# Mutating a nanobody against a DUF6892 domain-containing protein

The target is a DUF6892 domain-containing protein from Pseudomonadota.

Target sequence: MNDNLKLLVLGWLYLEDEMIKSQLDNIHAMGFQDLIYGDNKKYAWFACIPEVRERILAIEISDKQLARVDYLSGECCDTHSMIMPNWDGTGDEFDLESFEGIEKLTNLKCLELLQLEKVIDGHKLLEMQLTEINSCEGLSDAIVIELERRGVVFS

Starting nanobody, numbered sequentially rather than by an antibody scheme: EVQLVESGGGLVQAGGSLRLSCAASGRTSSIKWMGWFRQAPGKERTFVARIEVRSGWTYYADSVKGRFTISRDNAKNTVYLQMNSLKPEDTAIYYCAAQVFEEGGSFAEYWGQGTQVTVSS

Predicted structure:
Amino acid sequence: MNDNLKLLVLGWLYLEDEMIKSQLDNIHAMGFQDLIYGDNKKYAWFACIPEVRERILAIEISDKQLARVDYLSGECCDTHSMIMPNWDGTGDEFDLESFEGIEKLTNLKCLELLQLEKVIDGHKLLEMQLTEINSCEGLSDAIVIELERRGVVFS
Amino acid sequence: EVQLVESGGGLVQAGGSLRLSCAASGRTSSIKWMGWFRQAPGKERTFVARIEVRSGWTYYADSVKGRFTISRDNAKNTVYLQMNSLKPEDTAIYYCAAQVFEEGGSFAEYWGQGTQVTVSS
């Protein structure tokens, strides 16, 4: 699964899955935010914390957990907040680069508030059972036209 | 648009306690975090504490860890800063701040007017 896709999946499961919530809460409890806020800070105010990103991406997601994902949103994603606590939304650190592994989200219906300019394999969405794509940017016109022809609602 | 109103500032002796409150109104459903910054006379505004709305995760500056506690009342859209073991160095204007998710994938920051905290020796 593409790393930035996995971060969105884990961000959604934080709300829906007690095991994922517990693992993310445990990573937060390690206190890596002190590398930005502490007296011996290692990283700049707006920086990503690589130690947090690495630990989050090491979380394993079961097929049962993946089947619970019916929606992906860029809005207020908790994994993004852990990795980049002061992110102001202006960078591209969390922009999707690939839909690799999206086919494992067998119940995925909606994409929302995503920056898709960097996605090289947008055609993979044609293999999904999407019903809505809301406020997403950067998907090619050809892919948008075909998804609409198949009945996907864009807003 | 989010409006933030601080209260609870005042004069307190060293070693004492104060509790600051910040009530949010307006478009509060998209608030990502709420928090506190402070500005001592002649100095730049500095981070104190913040709380993430969805996760409840808290963040503190080293200078206040163990003495200050941030918490949130979800029903009232209000954040609190419990300040214990106050020192003269904590004397500042305390500003409430919020980061709000905007359409188009960016964030905006909103600020209160500030409340004065004075710690006498």

All structures and outcomes here are computational predictions, untested by experiment.

## Variant 1: F to I at position 101

Changing F to I at position 101, in CDR3, leaves predicted affinity about the same. Isoleucine still rests against target E75 and trades target L113 for C76, while binder F107 loses a backbone hydrogen bond to target D88. The ring appears dispensable here. The starting design remains the running best.

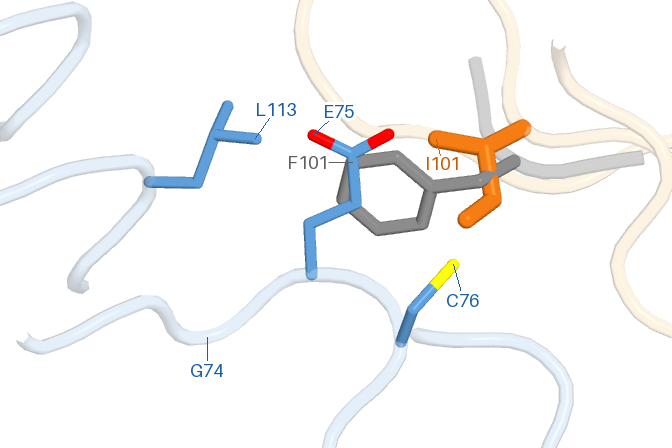
F to I at position 101, with the old side chain gray, the new one orange, and target G74, E75, C76 and L113 blue. Only one of the repeated predictions is pictured each time, with dashes for its possible hydrogen bonds; the text counts only contacts that most of the models share.

## Variant 2: K to H at position 32, R to T at position 50

Predicted binding is weaker with K to H at position 32 (CDR1) and R to T at position 50 (CDR2). Before the change, K32 hydrogen-bonds to target S81, and R50 to target N86 and the P85 backbone. The variant cannot be placed reliably, and neither mutation can be blamed alone. Both are dropped.

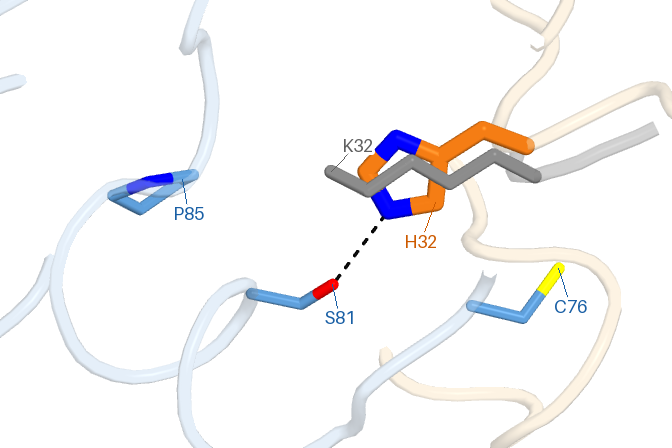
K to H at position 32, near target C76, S81 and P85.

## Variant 3: R to V at position 50

R to V at position 50 decreases predicted affinity. There is again no trustworthy bound structure, but valine is short and nonpolar, so losing arginine's hydrogen bonds to the target loop at P85 and N86 is a plausible cause. R50 stays.

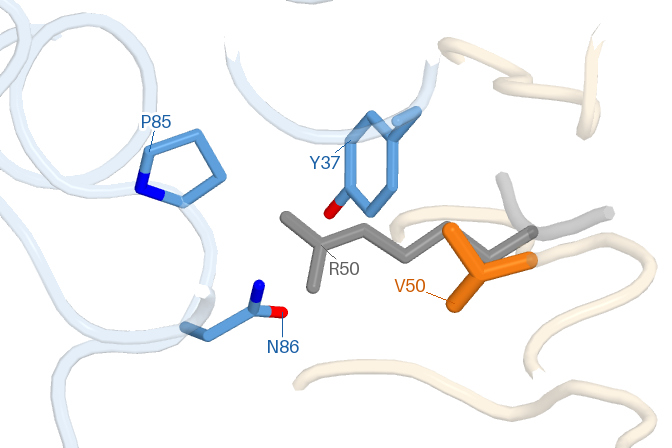
R to V at position 50, near target Y37, P85 and N86.

## Variant 4: Y to N at position 59

With Y to N at position 59, in CDR2, predicted affinity increases. Tyrosine lies against target H28, Q33, Y37 and P85, whereas asparagine keeps Y37 and hydrogen-bonds to Q33. Binder R50 also leaves target P85 and N86 for Y37. A compact amide may suit this partly polar helical surface better than a bulky ring. This becomes the running best.

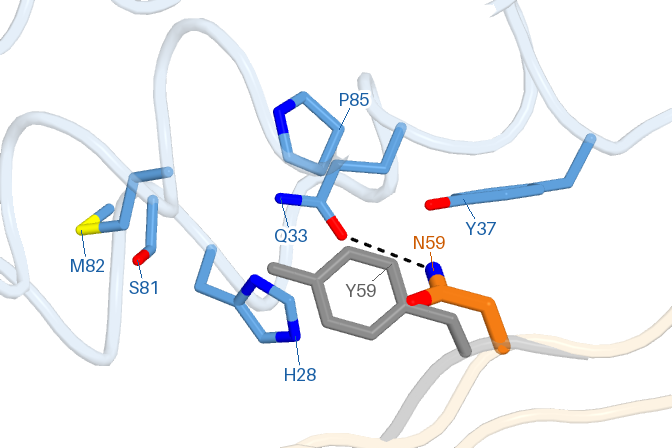
Y to N at position 59, with target residues including H28, Q33, Y37 and P85.

## Variant 5: F to H at position 107

F to H at position 107, in CDR3, makes predicted binding stronger. Histidine preserves phenylalanine's packing against target W87, D88 and G89 and the backbone hydrogen bond with D88. Its polar ring adds a hydrogen bond to the W87 backbone, which probably explains the gain. H107 is carried forward.

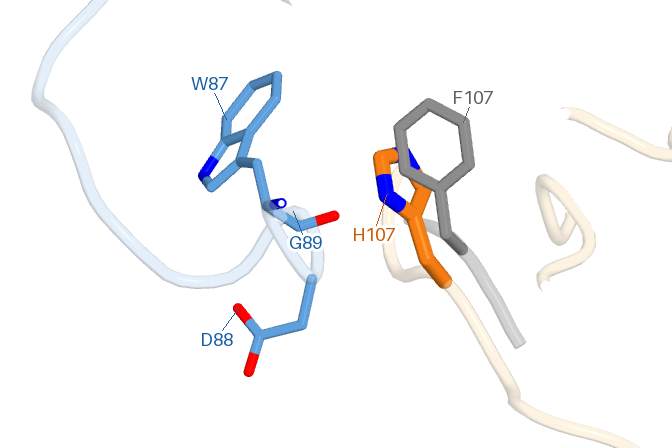
F to H at position 107, beside target W87, D88 and G89.

## Variant 6: R to F at position 54

Predicted affinity decreases with R to F at position 54, in CDR2. Arginine forms a salt bridge with target D78, touches L15 and C76, and hydrogen-bonds to the C76 backbone. Phenylalanine retains only the packing against C76, suggesting that a neutral ring cannot replace the charge. R54 stays.

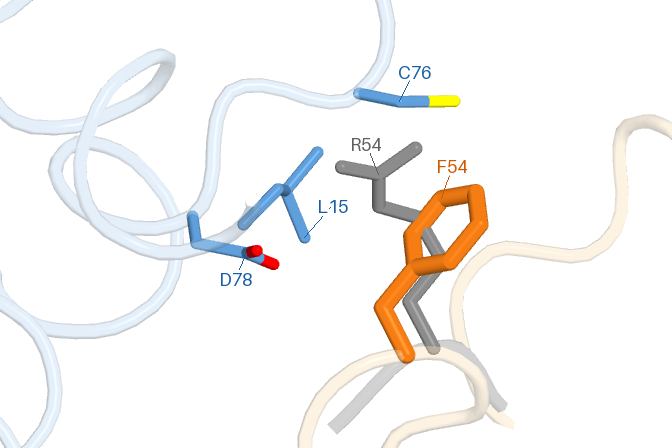
R to F at position 54, near target L15, C76 and D78.

## Variant 7: K to L at position 32, S to R at position 55

Together, K to L at position 32 and S to R at position 55 (CDR2) increase predicted affinity. Position 32 only grazes the target, at W87 before and C76 after. Where serine merely brushes target Y14, R55 lies against Y14 and M82, forms a salt bridge with D78, and hydrogen-bonds to S81 and the D78 backbone.

Binder R50 also regains its bond to the target P85 backbone, while R54 loses packing against target C76. The contacts point toward R55, but this variant cannot separate the mutations. Both join the running best.

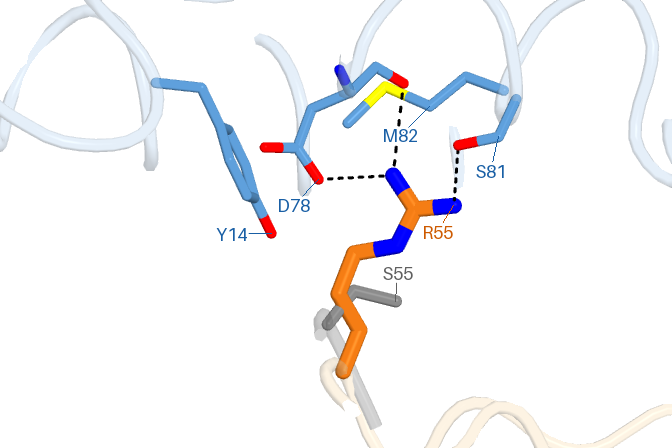
S to R at position 55, among target Y14, D78, S81 and M82.

## Variant 8: E to P at position 109

E to P at position 109, in CDR3, gives weaker predicted binding. Glutamate only skims target W45 and F46, and proline has no lasting contact. Other contacts shift, with binder Q99 gaining packing against target D88 but losing hydrogen bonds to the N86 and W87 backbones. Proline's rigidity may distort CDR3, and the mutation is dropped.

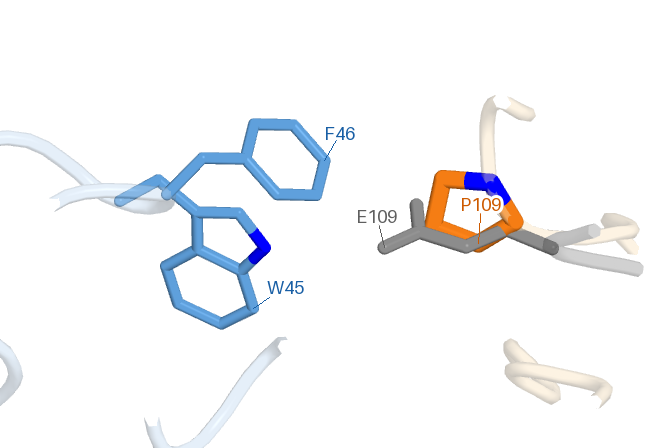
E to P at position 109, near target W45 and F46.

## Variant 9: R to S at position 55, H to F at position 107

Predicted binding is far weaker after R to S at position 55 and H to F at position 107. These reversions remove side chains that bond to target D78, S81 and the W87 backbone. The modelled complex is too uncertain to show new contacts, and each mutation's share is unknown. The running best stands.

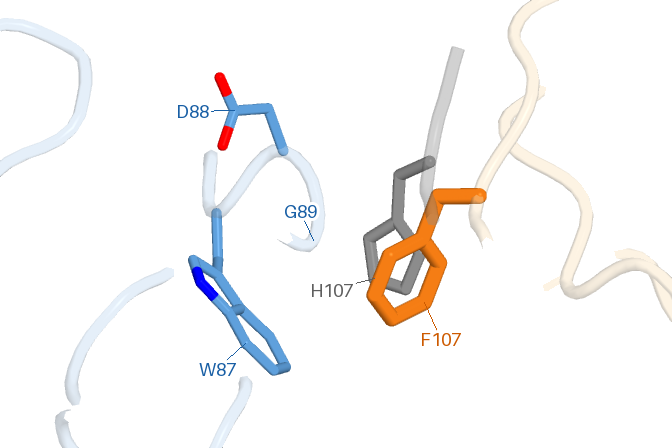
H to F at position 107, beside target W87, D88 and G89.

## Variant 10: N to Y at position 59, E to R at position 103

Combining N to Y at position 59 with E to R at position 103 (CDR3) sharply decreases predicted affinity. Tyrosine presses against target H28, Q33 and Y37 but lacks asparagine's hydrogen bond to Q33. Position 103 makes no consistent target contact either way, so suspicion falls on Y59, though the pair cannot prove it. Neither is kept.

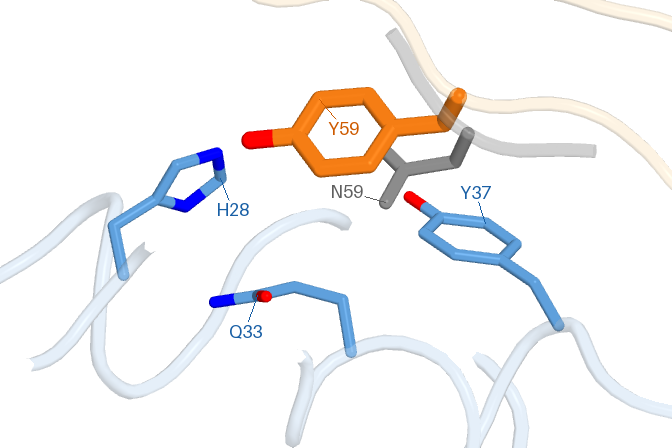
N to Y at position 59, near target H28, Q33 and Y37.

## Variant 11: E to R at position 103

Alone, E to R at position 103 leaves predicted binding essentially unchanged. Neither side chain engages the target steadily, which is probably why the charge reversal is tolerated. The running best keeps E103.

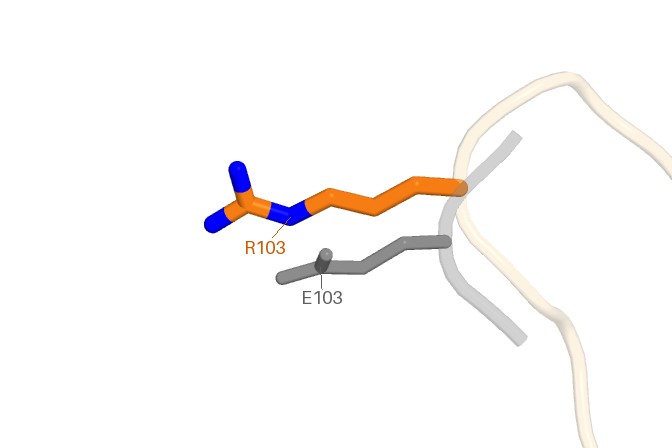
E to R at position 103, with no target residue close enough to draw.

## Variant 12: N to Y at position 59

N to Y at position 59 by itself makes predicted binding far weaker, enough to account for variant 10. The hydrogen bond to target Q33 disappears. As in that variant, binder W33 loses target W45 and binder R55 loses target M82. Although tyrosine touches more of the target locally, its bulk may shift how the nanobody sits. N59 stays.

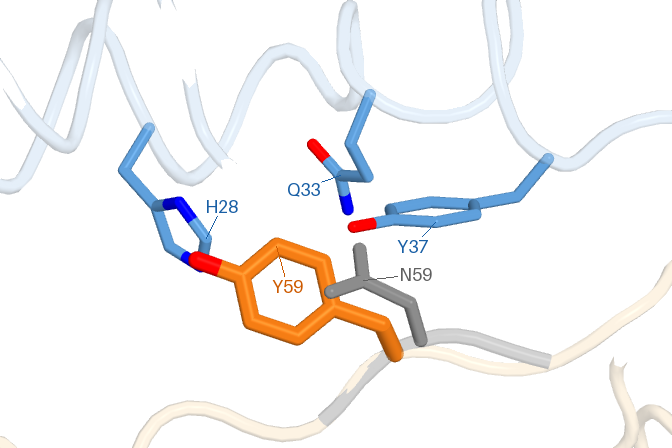
N to Y at position 59, beside target H28, Q33 and Y37.

## Variant 13: E to L at position 52, R to S at position 55

Predicted affinity decreases greatly with E to L at position 52 and R to S at position 55, both in CDR2. Leucine reaches target S81, where glutamate has no steady contact. Serine keeps target Y14 but gives up D78, S81 and M82. The added packing apparently does not compensate, and the pair is dropped.

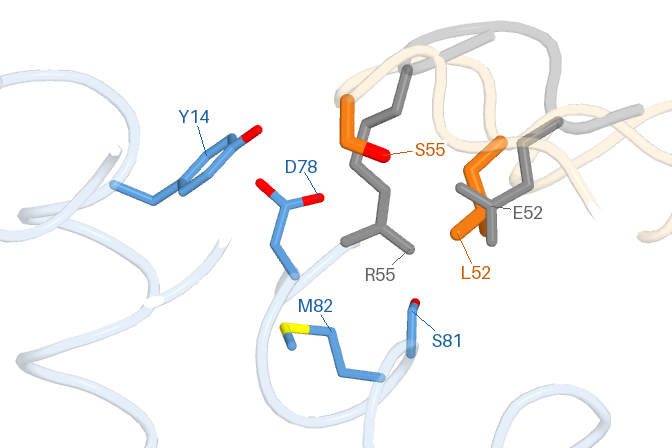
R to S at position 55 and E to L at position 52, near target Y14, D78, S81 and M82.

## Variant 14: R to A at position 54

R to A at position 54 weakens predicted binding. In the running best, this arginine's contact is the salt bridge to target D78, and alanine offers nothing in its place. Phenylalanine also loses that bridge, so charge is the likely common factor. R54 is retained.

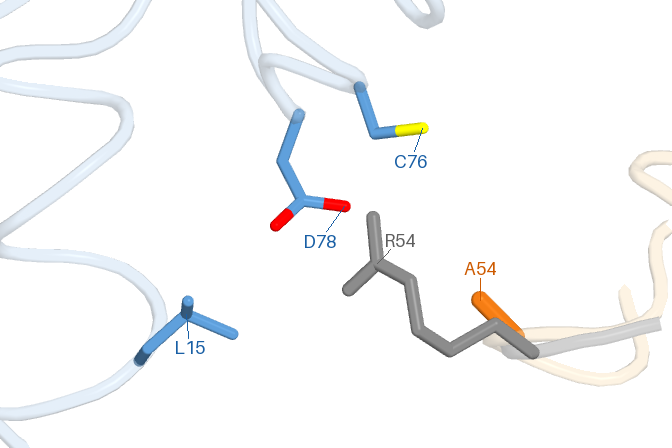
R to A at position 54, near target L15, C76 and D78.

## Variant 15: E to L at position 52

With only E to L at position 52, predicted binding is far weaker. The contacts do not explain this, since E52 has no steady target partner and the variant cannot be positioned reliably. Glutamate might help organize nearby binder arginines, but that is speculation. E52 stays.

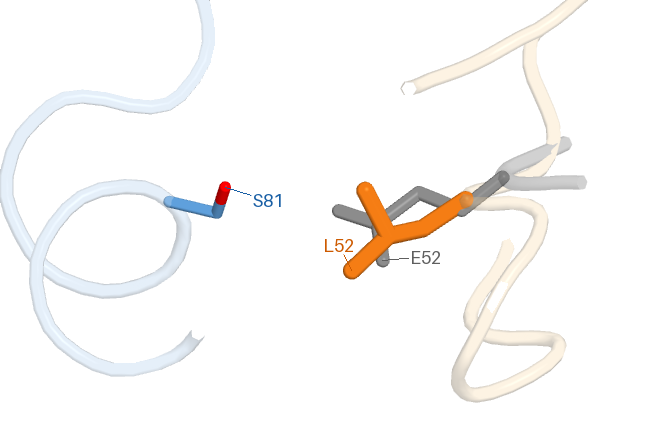
E to L at position 52, near target S81.

## Variant 16: R to S at position 55

On its own, R to S at position 55 causes a large decrease in predicted affinity and is not kept. Serine touches target Y14 but loses D78, S81 and M82, and binder W33, Q99 and F101 also lose contacts. Binder E52 gains a hydrogen bond to target S81 but sits close to the like-charged D78. R55 thus matters in its own right, perhaps both by gripping the target and by offsetting that repulsion.

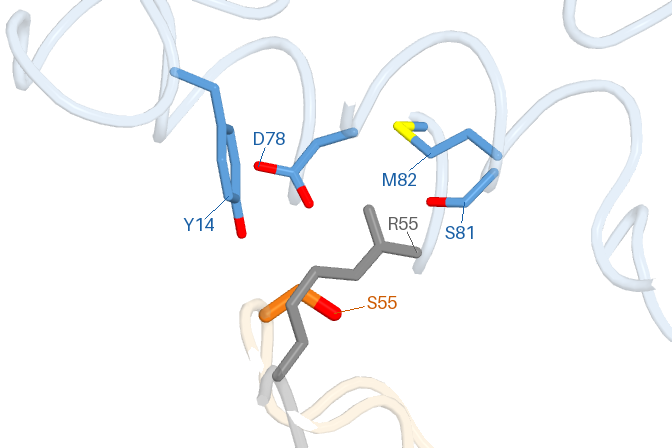
R to S at position 55, among target Y14, D78, S81 and M82.

## The overall best design

Variant 7 is the overall best, carrying K to L at position 32, S to R at position 55, Y to N at position 59 and F to H at position 107. Its predicted binding is far stronger than the starting design's, and its interface is modelled with moderate confidence.

Final sequence: EVQLVESGGGLVQAGGSLRLSCAASGRTSSILWMGWFRQAPGKERTFVARIEVRRGWTNYADSVKGRFTISRDNAKNTVYLQMNSLKPEDTAIYYCAAQVFEEGGSHAEYWGQGTQVTVSS

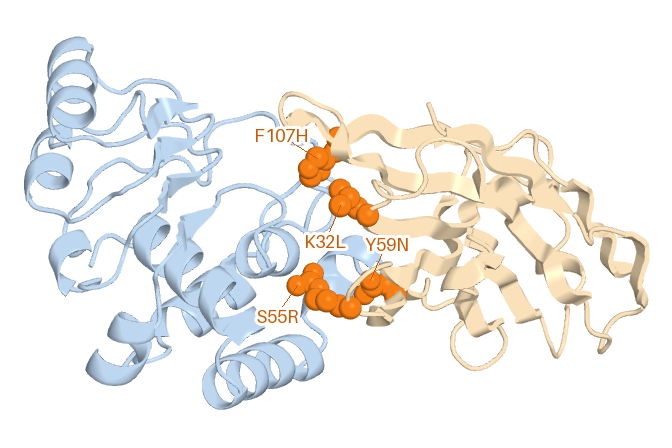
The whole final complex, with the target pale blue, the binder pale orange and the mutated side chains as orange spheres.

## What this target wants from a binder

The predictions favor arginines at binder positions 54 and 55, both paired with target D78, with R55 also reaching Y14, S81 and M82. They favor a small hydrogen-bonding side chain, asparagine, at position 59 facing target Q33, and a polar ring, histidine, at 107 along the target's W87 to G89 loop. Position 50 appears to need a long hydrogen-bond donor such as arginine.

Binder W33, F37 and F47 cover target W45, binder W57 meets target H28 and M82, and binder K65 pairs with target D34, though these positions go untested. The contribution of L32 is never isolated, and positions 101 and 103 tolerate the mutations tried.

The predictions argue against removing the CDR2 arginines or placing tyrosine at 59. They also disfavor leucine at 52 and proline at 109, even though the glutamates there make little direct contact with the target.